Designing a minibinder against a heavy-metal-associated domain

How does a binder grip a surface that offers few large side chains? This site, on a heavy-metal-associated domain-containing protein from an Ignavibacteria bacterium, is rich in glycine, so much of it is backbone, set among cysteines and scattered hydrophobic, polar and charged residues. All structures and binding effects here come from computation, not measurement.

The target sequence is: MKHLLSVISIFLILFSSIDSNAQLKEIIIGVDGFTCSLCAKGVEGQFKALDFVRSVKTDLKNTQFTITLKDNTTVNLKEINEAVTDGGFTVREIIVEGNGKISSIENEAYSVITGNSAVLKLHSVKEEFLMDDNVNFKGKLSEDAKSVTVTEIRKI

The starting design, a 65-residue minibinder, is: DEEEQLKFMIARVTTRSLERGKSPERIRRTLMRMIALASPEMRRIGERLIDIVTTILEIIDDILN

Here is the predicted structure of the unmutated complex.
């Protein structure tokens, strides 16, 4: 009994070392080919059906969607793209915003670990960061969803 | 006007899904999600159209396989 409680406590301490603040928070996705408001509602419905999506704001005039992500839920960026293409439309651009931890430096590019998605390589970073720095970043997601061309980044 | 948009949306999604090799079951799921936010009247009409379209697709799939 006492030894079991000690093992459980050690196990809980090890899990508590995971940085839950490092996550993608928002996706802004631009779409080409909108011709009707019901079509836009259709794509909005596709996003809302995803289990990692908290909310969706539709901007028909600018043909874009702002997607707020749930906390501590794995994000599948492929499903975001498929929601658009399954609706019969084309992704124009995907902009992501979130927090991450600097995990490597390679060829003057940083990699960040996010708790809710794959590791992302950051391009166009003008600032200098150190390993394990926590950053907030925003930028354009690559077509393969493995990198972000940063427009904004800051240490947090 | 809204019914015309519904027919257009169903036709577009079905055509693009067939081009990408999606199964009739996958197409039905997508279409049902896409009408979820429509008005109750448009949802009822949409469900009937989706049933017709997916039944035809299932018959064609059975013939080809």
């Amino acid at each position: 009994m006492k030894h079991l409680l000690s093992v459980i406590s050690i196990f809980l301490i090890l899990f508590s070392s995971i940085d839950s603040n490092a996550q993608l928070k928002e996706i802004i996705i631009g779409v080409d080919g909108f011709t009707c408001s019901l079509c836009a509602k259709g794509v909005e419905g596709q996003f809302k059906a995803l289990d990692f999506v908290r909310s969706v704001k539709t901007d028909l005039k600018n043909t874009q969607f702002t997607i707020t992500l749930k906390d501590n839920t794995t994000v599948n960026l492929k499903e975001i793209n498929e929601a658009v293409t399954d609706g019969g439309f084309t992704v124009r651009e995907i902009i992501v915003e979130g927090n991450g931890k600097i995990s490597s430096i390679e060829n003057e590019a940083y990699s960040v670990i996010t708790g809710n998605s794959a590791v992302l390589k950051l391009h166009s970073v003008k600032e200098e960061f150190l390993m394990d720095d926590n950053v907030n970043f925003k930028g354009k997601l690559s077509e393969d969803a493995k990198s972000v061309t940063v427009t904004e980044i800051r240490k947090i | 006007d809204e019914e015309e948009q519904l027919k257009f949306m169903i036709a577009r999604v079905t055509t693009r899904s067939l081009e990408r090799g999606k199964s009739p079951e996958r197409i039905r799921r997508t279409l049902m999600r896409m009408i979820a936010l429509a008005s109750p009247e448009m949802r009822r009409i949409g469900e009937r159209l989706i049933d017709i379209v997916t039944t035809i697709l299932e018959i064609i799939d059975d013939i080809l396989n």

Each round makes substitutions in the baseline, the best design so far. Target residues are always labelled as such; all others belong to the binder.

Round 1 examines Met9Ile in helix 1 with Met34Leu in helix 2. Predicted binding is greatly diminished, and no reliable complex emerges. In the baseline, Met9 lies against target Leu38 and Cys39, and Met34 against target Gly42, Gln46 and Gly87. Flexible methionine may fit these surfaces better than branched side chains, though either substitution could be responsible.

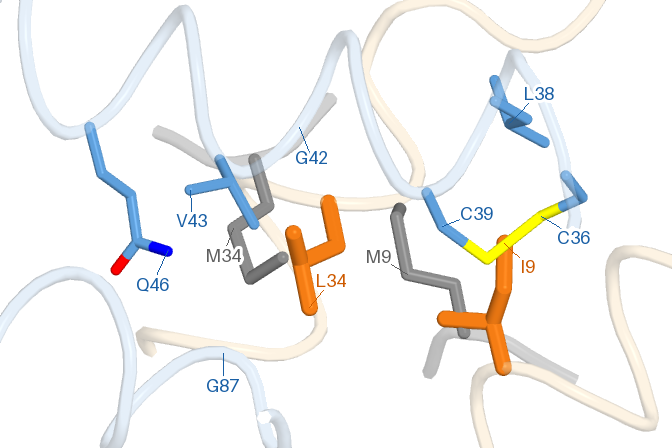
Met9Ile and Met34Leu near target Leu38, Cys39, Gly42 and Gln46, with old side chains gray, new ones orange and target residues blue. Only one of the repeated predictions is pictured each time, with dashes for its possible hydrogen bonds; only those that persist from model to model count as bonds in the text.

In round 2, the Glu2Asp and Ser17Asp variant is predicted to bind far less tightly than the baseline. The original helix 1 residues only graze target Leu38 and Asp86, respectively, and the variant cannot be placed with confidence. Asp17 might repel target Asp86, but such slight contacts explain little.

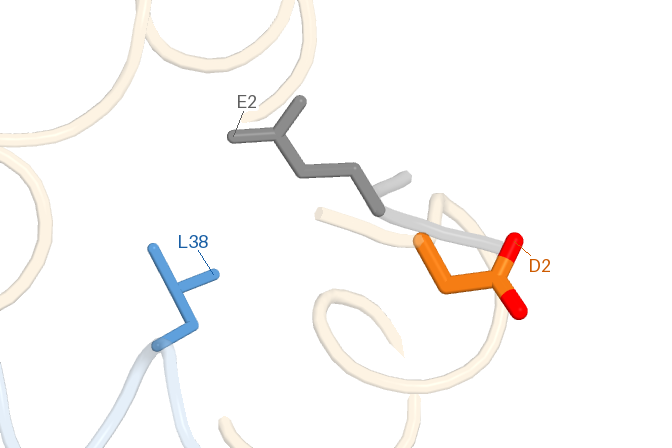
Glu2Asp beside target Leu38.

Round 3 combines Phe8Tyr, Leu37Pro and Ala38Met, and there is reason to expect stronger binding. In helix 1, Tyr8 keeps the contact with target Cys39 and adds target Cys36. In the loop after helix 2, Pro37 retains target Gly45 and trades target Glu44 for Lys41. Where Ala38 scarcely reached target Leu38, Met38 rests on it and on target Lys41. Glu2 also gains contact with that leucine, while Met9 loses it. Fuller coverage plausibly explains the gain, and all three substitutions enter the baseline.

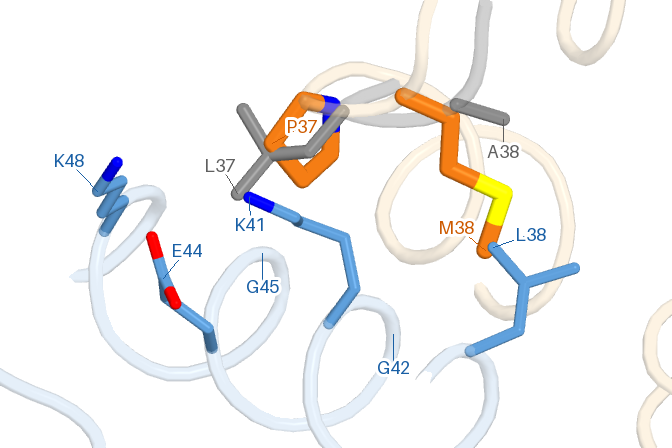
Leu37Pro and Ala38Met near target Leu38, Lys41, Glu44 and Gly45.

In round 4, the predicted effect of Gln5Leu is detrimental. Gln5, in helix 1, touches target Cys36 and Leu38 and hydrogen-bonds to target Ser37 and the backbone of target Ser37 and Leu38. Leucine has no amide and merely brushes target Leu38. Other contacts shift both ways, but the missing hydrogen bonds are the likeliest cause.

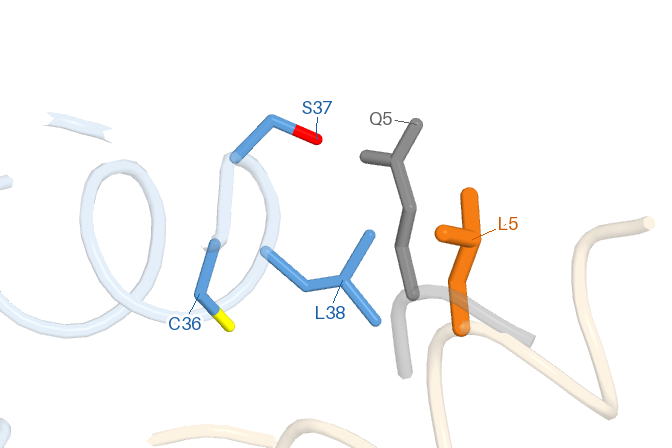
Gln5Leu beside target Cys36, Ser37 and Leu38.

Round 5 examines Arg33Lys, Met34Asn and Pro37Phe. Modelled binding is diminished. In helix 2, Lys33 exchanges a hydrogen bond to target Gln46 for packing and forms a salt bridge with target Asp86, as does Lys22, while Arg26 loses its own. Asn34 replaces methionine's packing with hydrogen bonds to target Gln46 and the target Asp86 backbone. Phe37 keeps target Gly45 but leaves target Lys41 for Ala49. The new polar contacts may not repay the lost packing, since polar groups must shed water to pair.

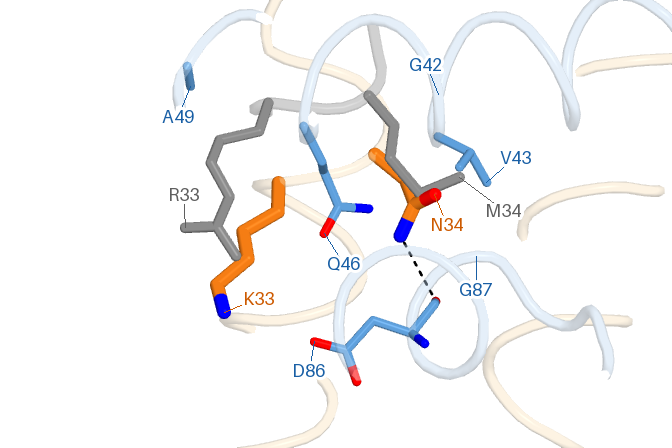
Arg33Lys and Met34Asn near target Gly42, Gln46, Asp86 and Gly87.

In round 6, the Thr14Val and Arg16Lys variant is predicted to bind more tightly. Position 14 has no lasting target contact before or after, and Lys16 lies on target Gly88 as arginine did. The contacts do not explain the gain. Both helix 1 substitutions are carried forward.

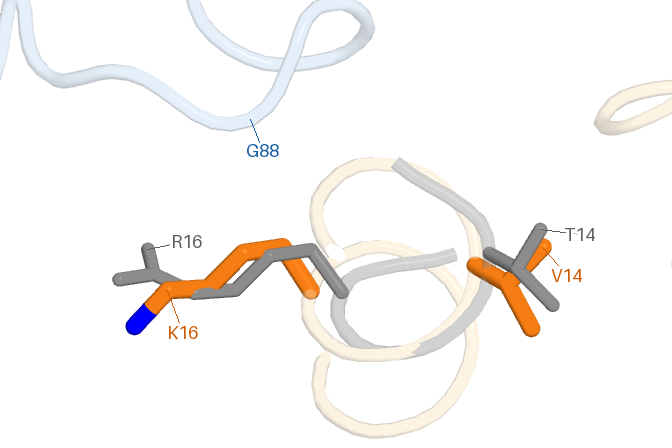
Thr14Val and Arg16Lys with target Gly88.

Round 7 brings Met9Arg, Lys16Gln and Pro37Asp, and there is reason to expect much weaker binding. The baseline residues touch target Cys39, target Gly88, and target Lys41 and Gly45, respectively; the variant has no dependable bound arrangement. Placing charges at two nonpolar packing positions is a plausible cause.

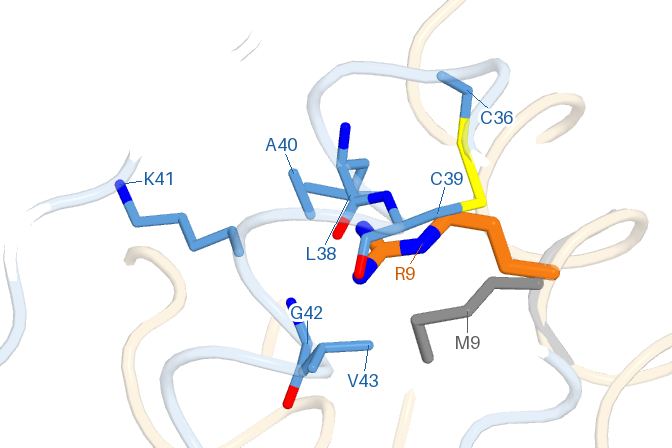
Met9Arg, with the variant laid onto the earlier design's pose, near target Cys36, Leu38 and Cys39.

In round 8, the computed effect of Gln5Glu with Met9Glu is severely detrimental, leaving no credible complex. Glutamate resembles glutamine in shape, but its charged side chain cannot donate hydrogen bonds, which may upset the network at target Ser37 and Leu38. At position 9, a charge again replaces the methionine covering target Cys39.

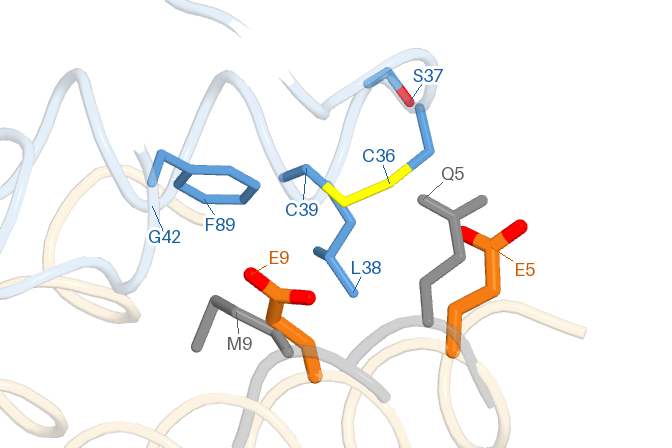
Gln5Glu and Met9Glu near target Cys36, Ser37, Leu38 and Cys39.

Round 9 examines Gln5Leu on the baseline that now carries Val14 and Lys16. Predicted binding is greatly diminished. Leucine does settle against target Leu38 this time, but the hydrogen bonds and the contact with target Cys36 are gone. Hydrophobic contact apparently cannot replace an amide that pairs with exposed backbone.

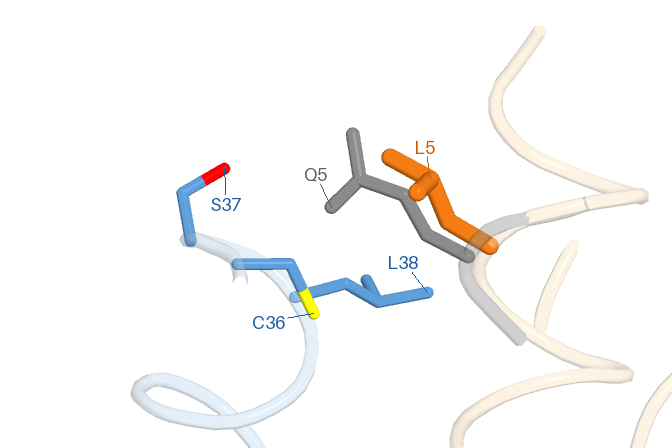
Gln5Leu with target Cys36, Ser37 and Leu38.

In round 10, the Glu25Lys variant is predicted to bind about as tightly as the baseline and is not kept. Neither residue at this helix 2 position steadily touches the target, which probably explains why a charge reversal is tolerated. Arg33 loses its hydrogen bond to target Gln46 without evident cost.

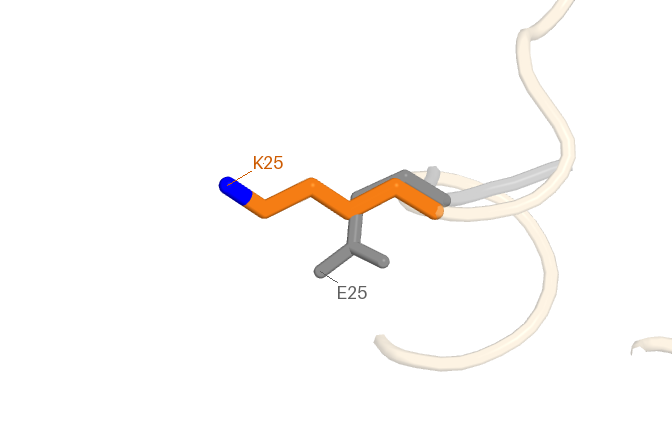
Glu25Lys, with no target residue close enough to draw.

Round 11 combines Arg12His, Arg26Asn and Met34Ile, and much weaker binding is expected. In helix 1, His12 preserves the hydrogen bond to the target Gly88 backbone but leaves target Phe89 for Cys39 and Gly88. In helix 2, Asn26 loses the salt bridge to target Asp86, although Arg33 forms one. Ile34 retains target Gln46 but not target Gly42 or Gly87, and Gln5 loses part of its hold. Shorter side chains may fail to span the gap, though no single substitution can be blamed.

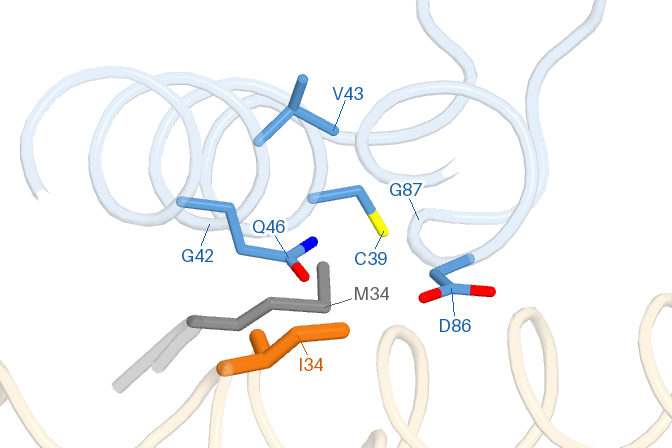
Met34Ile near target Gly42, Gln46 and Gly87.

In round 12, the predicted effect of Lys22Leu is favorable, and it joins the baseline. Both residues, in the loop between helices 1 and 2, only skim target Asp86. Nearby Arg20, however, regains the salt bridge to that aspartate seen in the starting design. The benefit may be indirect, with removal of a neighboring positive charge helping Arg20 settle.

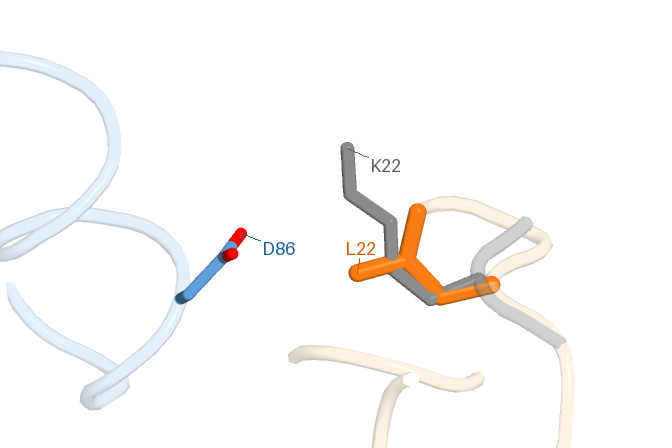
Lys22Leu beside target Asp86.

Round 13 examines Glu2Arg, Leu6Ile and Arg33Leu. Modelled binding is sharply diminished. Arg2 loses contact with target Leu38 while Ile6 keeps it, and Leu33 only grazes target Ala49, on which arginine rested. Tyr8 gains target Cys36 and Met42 gains target Leu38, but Gln5 loses target Cys36 and its hydrogen bonds to target Ser37. Disturbing Gln5 may therefore be costly even when it is not itself replaced.

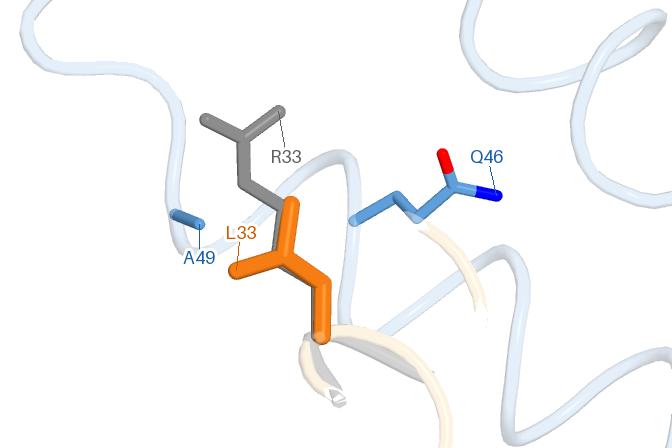
Arg33Leu near target Gln46 and Ala49.

In round 14, the Pro37Phe variant is predicted to bind about as tightly as the baseline, so proline stays. Phenylalanine keeps target Gly45 and exchanges target Lys41 for Lys48, seemingly an even trade. This suggests that the loss in round 5 owes more to positions 33 and 34, although the baseline has since changed.

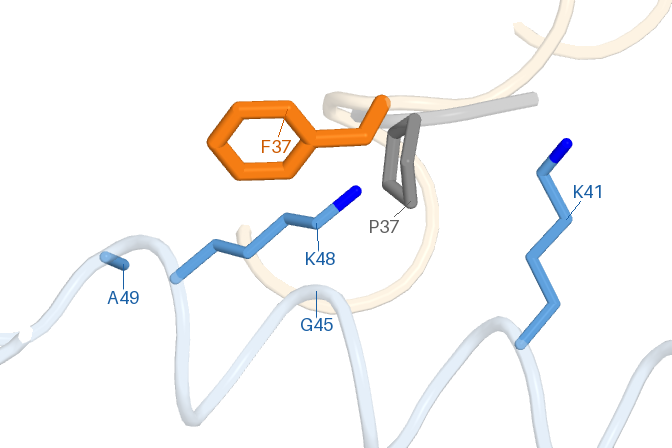
Pro37Phe near target Lys41, Gly45, Lys48 and Ala49.

Round 15 brings Arg12Gln, Val13Arg and Met38Thr, and there is reason to expect far weaker binding. No trustworthy complex results. In the baseline, Arg12 engages target Gly88 and Phe89, Val13 sits against target Gly87, and Met38 covers target Leu38. Arginine may be too bulky so close to the target backbone, and the shorter replacements may not reach their partners.

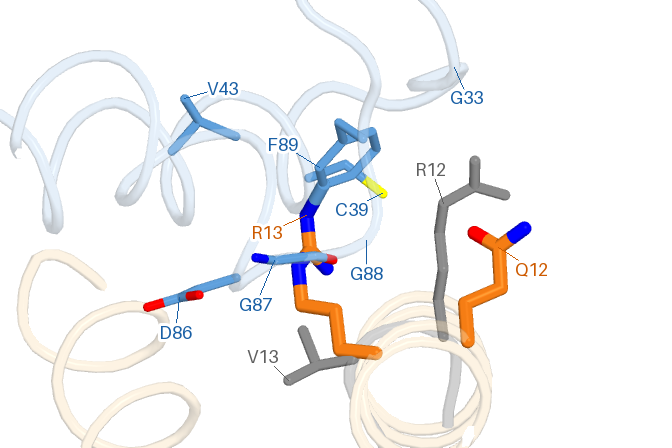
Arg12Gln and Val13Arg near target Gly87, Gly88 and Phe89.

In round 16, the computed effect of Gln5Leu, Leu22Ile and Arg33Phe is strongly detrimental, and the binder's placement becomes uncertain. In the baseline, Leu22 hardly meets target Asp86 and Arg33 rests on target Ala49. Losing the Gln5 hydrogen bonds could suffice, given rounds 4 and 9, so little is learned about the other substitutions.

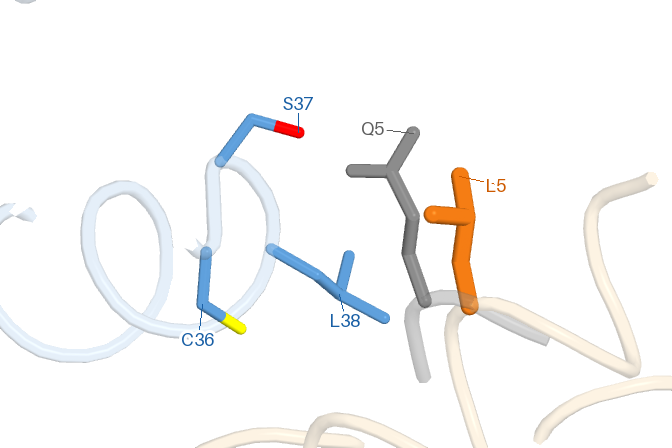
Gln5Leu near target Cys36, Ser37 and Leu38.

The best design is the round 12 baseline, carrying Phe8Tyr, Thr14Val, Arg16Lys, Lys22Leu, Leu37Pro and Ala38Met. It is predicted to bind far better than the start, with a confidently modelled interface. Its sequence is: DEEEQLKYMIARVVTKSLERGLSPERIRRTLMRMIAPMSPEMRRIGERLIDIVTTILEIIDDILN

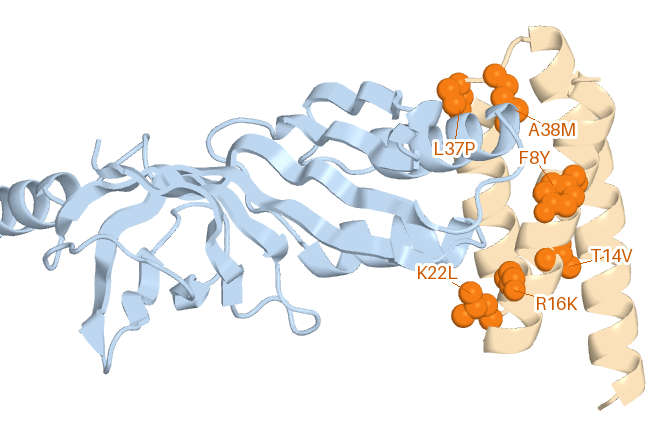
The final complex, with the target pale blue, the binder pale orange and side chains that differ from the start as orange spheres.

The predictions favor a binder that pairs with this target's backbone and packs closely around it. The clearest preference is for glutamine at position 5, hydrogen-bonded to target Ser37 and Leu38. Around it, Glu2, Leu6 and Met38 cover target Leu38, Tyr8 and Met9 cover target Cys39, and Tyr8 also hydrogen-bonds to target Thr35. Over the glycines, the favored set is a long hydrogen-bond donor in Arg12, compact Val13, Lys16 and flexible Met34, though this evidence comes from combined substitutions. Arg20 and Arg26 supply positive charge to target Asp86, with leucine preferred to lysine at nearby position 22. Position 37 accepts proline or phenylalanine, and position 25 either charge.

The predictions disfavor leucine at position 5 and, less certainly, charges at packing positions 9 and 13, shorter or branched replacements for Met34, and nearby changes that pull Gln5 from its partners.